The target was the post-transcriptional regulator ComN from Bacillaceae.

Target sequence: MNSQLISEWKPQLGRVIDSKVNELIYLGYNEATSERVWQCLLKKVWKKDGAMPLHQIVEDILHLKPHIFMSYMTQLAYQSDDLEGAIAGVLSD

Starting nanobody, numbered sequentially along the chain: QVQLQESGGGLVQAGGSLRLSCAASGTISSKDMMGWYRQAPGKEREFVAAIVLGDIELYADSVKGRFTISRDNAKNTVYLQMNSLKPEDTAVYYCAVGEYLEIVGHAYIYWGQGTQVTVSS

Modelled complex:
């Protein structure tokens, strides 16, 4: 199988990532961006930059679940010093 | 369950053209990626081209401008038109379909048996 790393595929995946971003925005996750989706996949799904067939990378992007994305966004909020904003966001859901 | 049948390989002189076909049986969703990989002797299998979401075409840099992928949704068939072939394109070409199984939460890749393409100089 191709030994190319996940990160090396990223330049070719723009339209695929954008499709996932648009889906998340349509579902109400208005803070979705290409970089946030990509980082969510790296940190919550793949956990490291490893070698993987492009087919599997593409399917992982397209099937990223909204709850995984929301979990990532919550984790990102806790890493900031804005604890009041993070608490308000969780409670309003 | 997806079964794949490739055809269209053969021997061709450099500068020539071939068209590969891959017919898929079974249910294929719009999010499934259909495409082609190739493997030359002594090398790892590498990505060539694929179609995603019905209209997003992906190509390896080495084949851009020379190869064109297309899909006939009515027949669940993907085609790879290979023009301006080079000896470096010599490989076994494999059809591939990704299927995401919700219950497992994991993508599976189905491979065809492969078709030989040989480009003589």
């Amino acid at each position: 199988m191709n030994s190319q790393l996940i990160s090396e595929w990223k330049p070719q995946l723009g339209r695929v990532i954008d499709s996932k971003v648009n889906e998340l925005i349509y579902l109400g996750y208005n803070e979705a961006t290409s970089e946030r989706v990509w980082q969510c996949l790296l940190k919550k799904v793949w956990k490291k930059d490893g070698a993987m067939p492009l087919h599997q990378i593409v399917e992982d992007i397209l099937h990223l679940k909204p709850h995984i994305f929301m979990s990532y966004m919550t984790q990102l909020a806790y890493q900031s010093d804005d604890l009041e904003g993070a608490i308000a966001g969780v409670l309003s859901d | 369950q997806v079964q794949l049948q490739e055809s269209g390989g053969g021997l061709v002189q450099a500068g020539g053209s071939l068209r590969l076909s891959c017919a898929a049986s079974g249910t294929i969703s719009s999010k499934d990626m259909m495409g082609w990989y190739r493997q030359a002797p002594g090398k790892e299998r590498e990505f060539v081209a694929a179609i995603v979401l019905g209209d997003i075409e992906l190509y390896a840099d080495s084949v851009k401008g020379r190869f064109t992928i297309s899909r006939d949704n009515a027949k669940n068939t993907v085609y790879l038109q290979m023009n301006s072939l080079k000896p470096e394109d010599t490989a076994v070409y494999y059809c591939a379909v990704g299927e995401y199984l919700e219950i497992v939460g994991h993508a599976y890749i189905y491979w065809g048996q492969g078709t030989q393409v040989t480009v003589s100089s």

All structures and effects described here were computed, so each outcome reflects a prediction and not a laboratory measurement.

The first round put lysine in place of Ile56, a binder residue in CDR2 that rested against the target's Arg15 and Val16. For this variant, the interface was predicted to be far weaker. No reliable binding arrangement emerged. Lysine probably suited the spot poorly because it brought a positive charge toward Arg15 and removed a branched, nonpolar partner for Val16. The starting design remained the parent sequence.

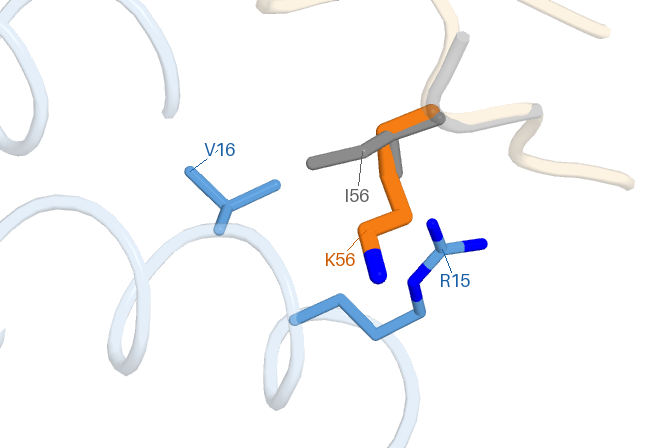
Lysine in place of Ile56, overlaid on the parent's pose near Arg15 and Val16, with the old side chain gray, the new one orange and target residues blue. Here and below, any dashes link polar atoms that lie close in one sampled model; some don't hold up in repeat predictions, and the text doesn't count them.

Round two tried lysine in place of Gly98, in the binder's CDR3, where the glycine only grazed the target's His55 and Glu59. As far as predicted binding went, this was highly detrimental, and it was dropped. The lysine did form a salt bridge with Glu59, but the binder shifted, and its Met33 left the target's Leu54 and Val58. The long side chain apparently could not be housed without disturbing the nonpolar contacts nearby.

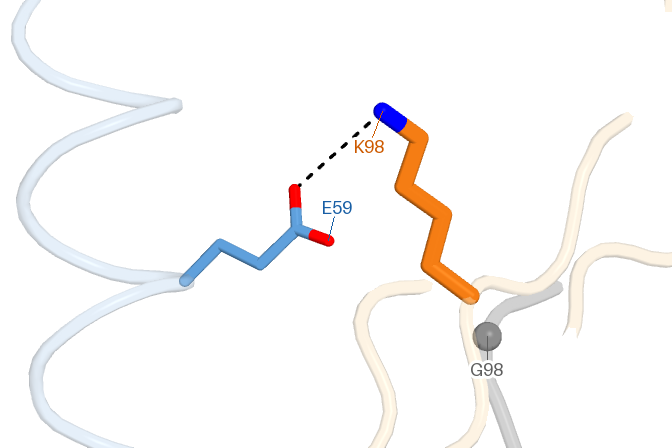
Lysine in place of Gly98 beside the target's Glu59, with the parent overlaid on the new pose.

Round three combined alanine in place of Met33 with proline in place of Ile56. The methionine, in CDR1, lay across the target's Leu54, His55 and Val58, while the isoleucine met Arg15 and Val16. Introducing the pair sharply lowered the predicted affinity, and neither was kept. The complex could not be modelled with confidence. Both replacements removed nonpolar surface, and proline also restricts the backbone, so either could have been responsible.

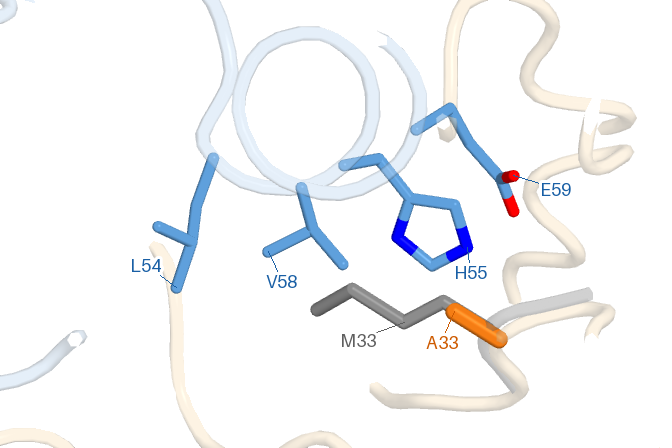
Alanine in place of Met33, overlaid on the parent's pose near the target's Leu54, His55, Val58 and Glu59.

Round four turned to histidine in place of Ile109, a CDR3 residue that leaned on the target's Pro53 and His55. It hurt predicted binding badly and was discarded. The binder found no dependable placement, which suggested that a flat, polar ring was a poor substitute for an aliphatic side chain here.

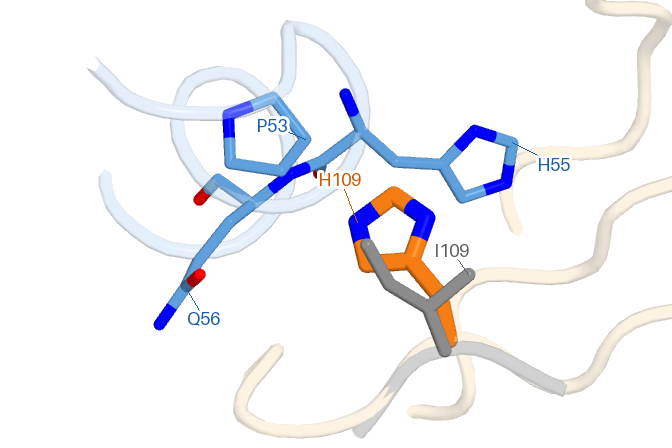
Histidine in place of Ile109, overlaid on the parent's pose near the target's Pro53, His55 and Gln56.

Round five paired tyrosine in place of Gly35, in CDR1, with serine in place of Tyr59, in CDR2. The old residues had only brushed the target's His55 and Gln12, respectively. Once both were made, the binder was expected to grip more loosely than the parent sequence, which was retained. The new tyrosine reached His55, and the serine stayed at the fringe of Gln12. Elsewhere, the binder's Leu58 gained contact with the target's Leu54, but Met33 lost Leu54 and Phe47 lost Trp9. The ring may have crowded its neighbors, although its effect could not be separated from the serine's.

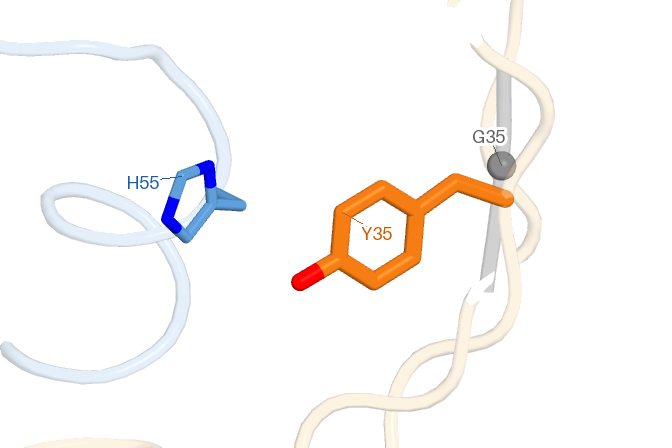
Tyrosine in place of Gly35 beside the target's His55.

Round six tested glycine in place of Asp55, a CDR2 residue in marginal contact with the target's Arg15. Where this replacement was made, the predicted affinity slipped, so the aspartate stayed. Glycine was just as marginal, and the contacts did not explain the decline. A more flexible loop was one possible cause.

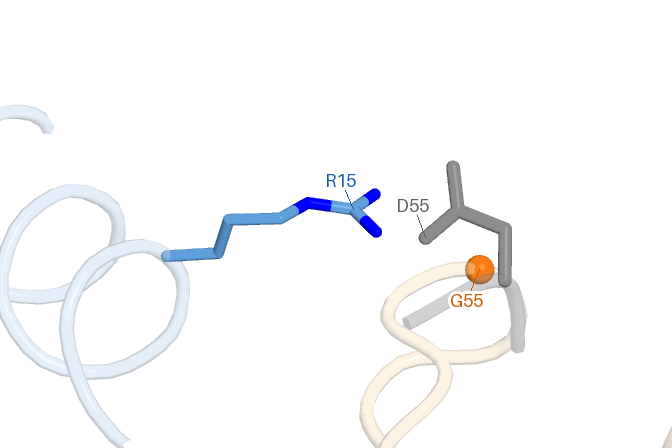
Glycine in place of Asp55 near the target's Arg15.

Round seven put leucine in place of Ile109, the binder residue against the target's Pro53 and His55. For the leucine variant, the interface was predicted to be stronger, and it became the parent sequence. Leucine kept His55 and exchanged Pro53 for Met1. The binder also gained hydrogen bonds from the Phe47 backbone to the target's Asn2 and from Tyr100 to Asp60, and Val52 reached Leu62, though Met33 lost Leu54 and Phe47 lost Trp9. Leucine branches one carbon farther from the backbone than isoleucine, which probably let it fit between Met1 and His55 while staying nonpolar.

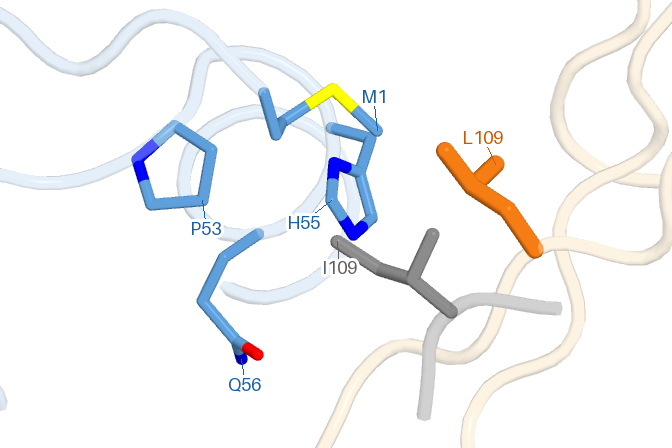
Leucine in place of Ile109 among the target's Met1, Pro53, His55 and Gln56.

Round eight tried asparagine in place of Glu99, a CDR3 residue that only skimmed the target's Glu59. In terms of predicted binding, it was strongly detrimental and was not kept. The asparagine made no lasting contact, the binder's Tyr100 lost its hydrogen bond to the target's Asp60, and Val52 parted from Val16. Removing an acid near another acid might have seemed helpful, but Glu99 may have been supporting the loop's shape.

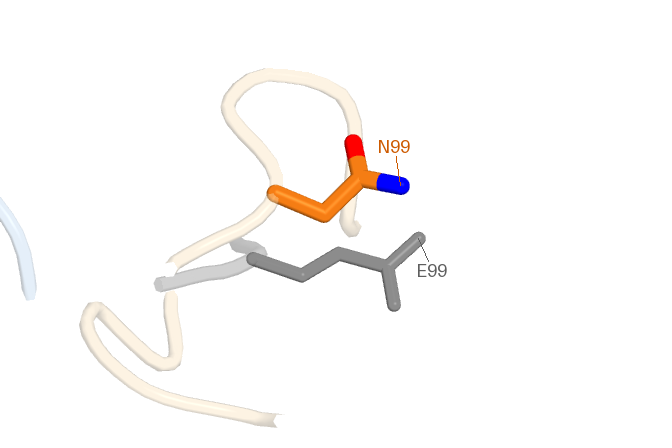
Asparagine in place of Glu99, with the parent overlaid on the new pose and no target residue close enough to draw.

Round nine joined histidine in place of Leu53 with tryptophan in place of Gly98. The leucine, in CDR2, sat against the target's Leu62, and the glycine was just within reach of Glu59. Introducing them greatly reduced the computed affinity, leaving the parent sequence unchanged. Histidine still met Leu62 and tryptophan met His55, but the binder's Asp32 lost its contact with Leu62 and its hydrogen bond to His63. Bulk at position 98 was a plausible cause, given the earlier lysine, as was the more polar partner for Leu62.

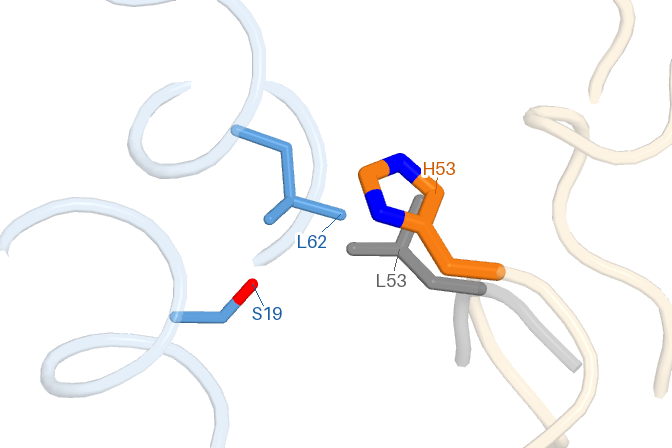
Histidine in place of Leu53 near the target's Ser19 and Leu62.

Round ten concerned serine in place of Gly98, which still had only a glancing contact with the target's Glu59. It helped predicted binding and was carried forward. The serine nestled against Glu59 and formed a hydrogen bond with it, while the binder's Met33 regained the target's Leu54. Unlike lysine, serine seemed small enough to engage the carboxylate without displacing the binder.

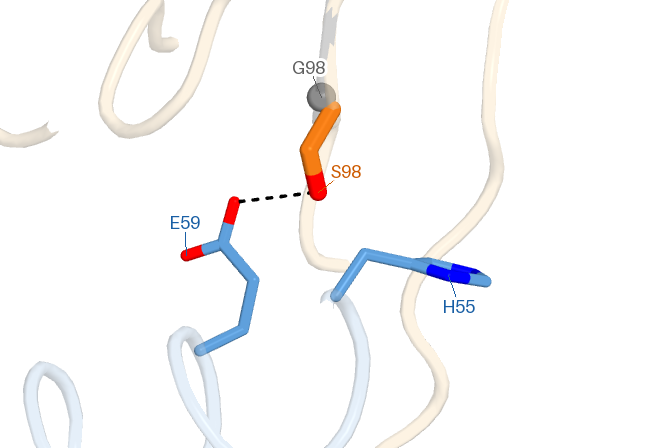
Serine in place of Gly98 beside the target's His55 and Glu59.

Round eleven combined leucine in place of Ile56 with tryptophan in place of Glu102. The isoleucine touched the target's Arg15 and Val16, and the glutamate, in CDR3, formed a salt bridge with Lys65. With both made, the binder was expected to hold on far more loosely than the parent sequence, and the pair was rejected. Leucine kept Arg15 but missed Val16, and tryptophan found no consistent partner. The hydrogen bonds to the target's Asn2 and Asp60 also disappeared. The lost charge pair and the altered fit at Val16 could each have contributed.

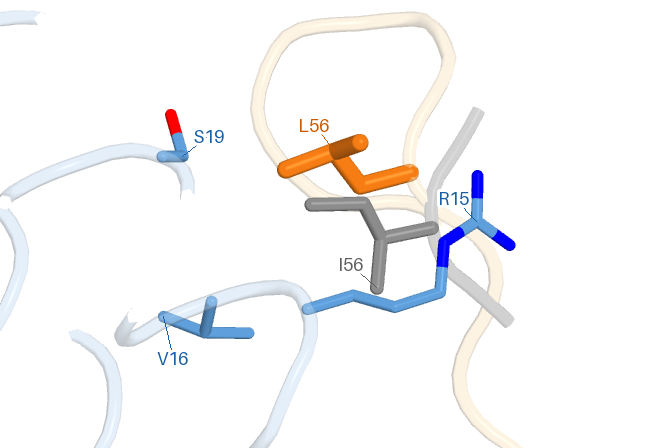
Leucine in place of Ile56 near the target's Arg15, Val16 and Ser19.

Round twelve brought serine in place of Asp55, at the edge of the target's Arg15, and tyrosine in place of Leu109, which touched Met1 and His55. With these replacements, the predicted affinity fell steeply, and both were set aside. Serine made no persistent contact, and tyrosine retained only His55. The binder's Tyr37 also lost Met1, and the Phe47 backbone lost its bond to Asn2. The ring may have unsettled the start of the target chain, but the serine could have shared the blame.

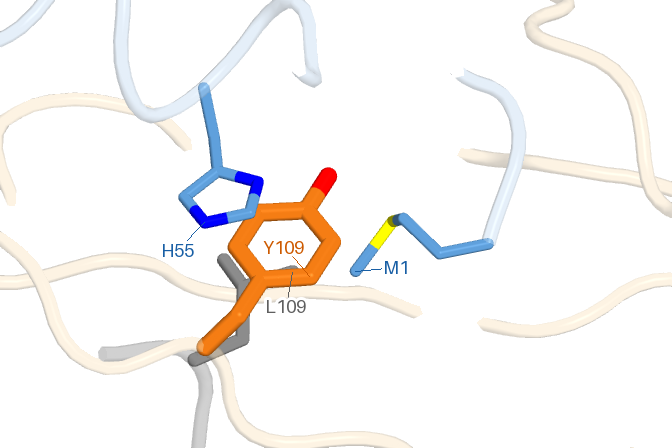
Tyrosine in place of Leu109 near the target's Met1 and His55.

Round thirteen put phenylalanine in place of Asp32. This CDR1 aspartate touched the target's Leu62, hydrogen-bonded to His63 and lay against the similarly charged Glu59. For this variant, the interface was predicted to be about as strong as before, and the parent sequence stood. The ring contacted the same target residues, while the binder's Glu102 lost its close fit against Lys65. Relief from charge repulsion may have roughly offset the missing hydrogen bond.

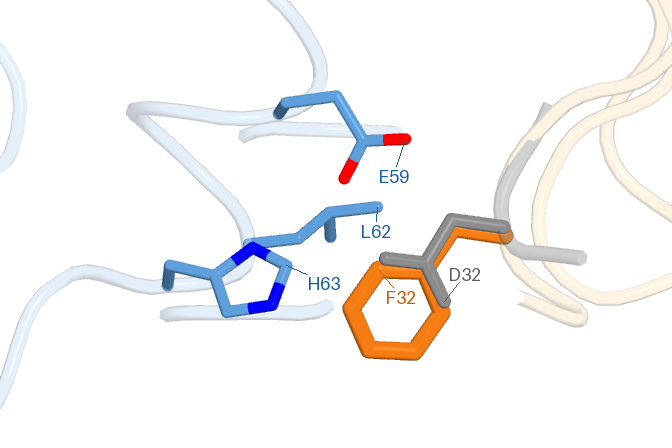
Phenylalanine in place of Asp32 beside the target's Glu59, Leu62 and His63.

Round fourteen tried isoleucine in place of Leu109, restoring the original residue where leucine touched the target's Met1 and His55. As far as computed binding went, this was detrimental, so leucine stayed. Isoleucine held only His55, and the binder's hydrogen bonds to Asn2 and Asp60 vanished as its Phe47 returned to the target's Trp9. This largely mirrored round seven and suggested that the position of the branch mattered even with Ser98 present.

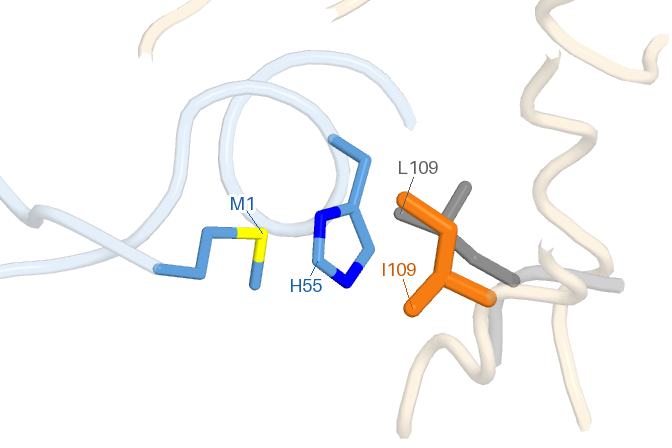
Isoleucine in place of Leu109 near the target's Met1 and His55.

Round fifteen tested threonine in place of Leu58, a CDR2 residue in light contact with the target's Gln12, Val16, Leu54 and Val58. Introducing it lowered the predicted affinity severely, and it was not adopted. No trustworthy complex was obtained. Although none of its contacts was close, the leucine may have covered a mostly nonpolar patch that the shorter, more polar threonine could not.

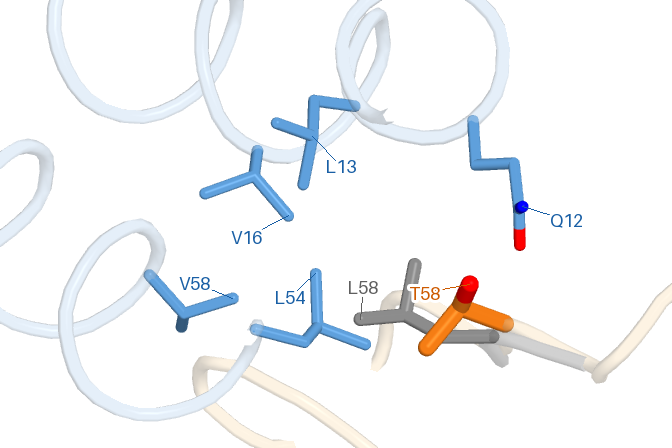
Threonine in place of Leu58, overlaid on the parent's pose near the target's Gln12, Val16, Leu54 and Val58.

Round sixteen involved asparagine in place of Met33 and tyrosine in place of Ser98. The methionine spanned the target's Leu54, His55 and Val58, and the serine hydrogen-bonded to Glu59. Together they did great harm to predicted binding, and the parent sequence was kept. The binder's placement became uncertain. A polar amide on a nonpolar surface and a large ring at position 98 were both plausible causes.

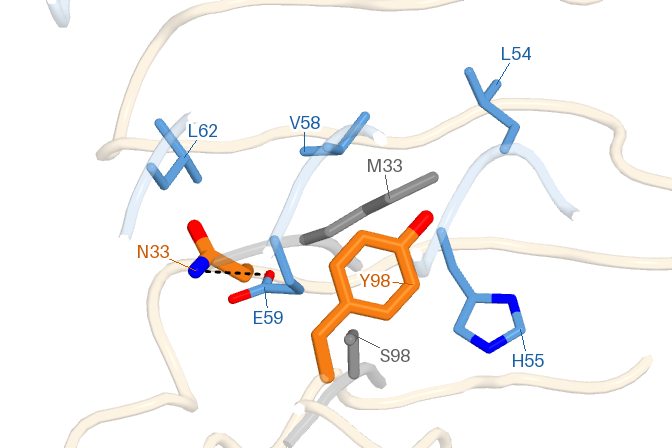
Asparagine in place of Met33 and tyrosine in place of Ser98, near the target's Leu54, His55, Val58, Glu59 and Leu62.

Round seventeen put arginine in place of Leu58, which loosely bordered the target's Gln12, Val16, Leu54 and Val58. Once it was made, the binder was expected to grip much more weakly than the parent sequence, so leucine was retained. Again, no credible arrangement emerged. That both a small polar residue and a long charged one fared badly suggested a need for nonpolar character here.

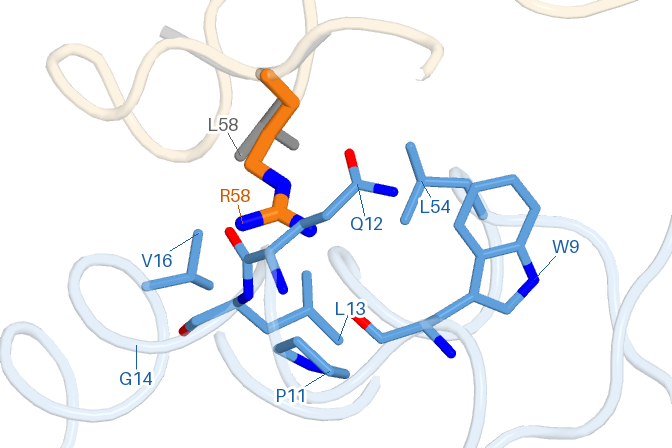
Arginine in place of Leu58, overlaid on the parent's pose near the target's Trp9, Gln12, Val16 and Leu54.

Round eighteen paired threonine in place of Asp55 with aspartate in place of Leu101. Asp55 lay at the margin of the target's Arg15, and Leu101, in CDR3, had no regular target partner. Where both were made, the predicted affinity climbed, and they entered the parent sequence. Neither new residue added a direct contact. The binder's Glu102, however, gained a hydrogen bond to the target's His63, keeping its salt bridge to Lys65 while lying less snugly against it. A small adjustment of the loops may have been responsible, and neither replacement could be credited alone.

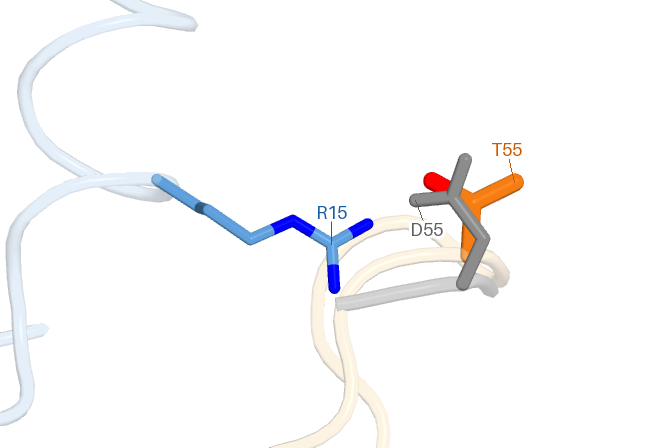
Threonine in place of Asp55 near the target's Arg15.

The best design carried Thr55, Ser98, Asp101 and Leu109. It was predicted to bind far better than the starting nanobody, with a confidently modelled interface.

Its sequence was: QVQLQESGGGLVQAGGSLRLSCAASGTISSKDMMGWYRQAPGKEREFVAAIVLGTIELYADSVKGRFTISRDNAKNTVYLQMNSLKPEDTAVYYCAVSEYDEIVGHAYLYWGQGTQVTVSS

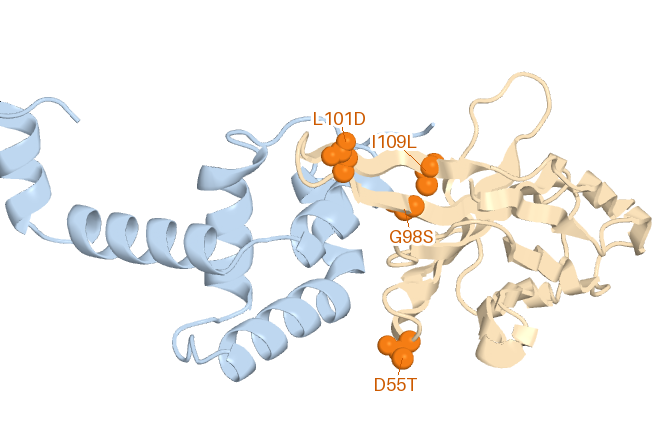
The whole final complex, with the target pale blue, the binder pale orange and the side chains that differ from the start as orange spheres.

Against ComN, the predictions favored a nonpolar center matched closely in shape. The binder's Met33 covered the target's Leu54, His55 and Val58, supported by Phe47 and Val52, while Leu53 met Leu62 and Ile56 met Arg15 and Val16. The evidence for keeping Met33 and Leu53 came only from paired replacements, whereas single ones supported Ile56 and the lightly contacting Leu58. At position 109, leucine was preferred, reaching both His55 and Met1. The binder's framework helped hold the start of the target chain, with Tyr37 and Trp111 against Met1 and the Arg45 and Phe47 backbones bonded to Asn2.

Around that center, the predictions favored well-placed polar partners: a small hydroxyl at binder position 98 for the target's Glu59, Tyr100 for Asp60, and an acid at 102 for His63 and Lys65. The binder's residues 105 to 107 also hydrogen-bonded to the target's Gln56, though they were never varied. Position 32 accepted either aspartate or phenylalanine, and Thr55 and Asp101 were supported only as a pair.

The predictions argued against positive charge at binder positions 56 and 58, a polar side chain at 58, large side chains at 98 and rings at 109. They also warned against treating lightly contacting residues such as Asp55 and Glu99 as free to change. A new contact, even a salt bridge, was no guarantee of better predicted binding when the surrounding fit was disturbed.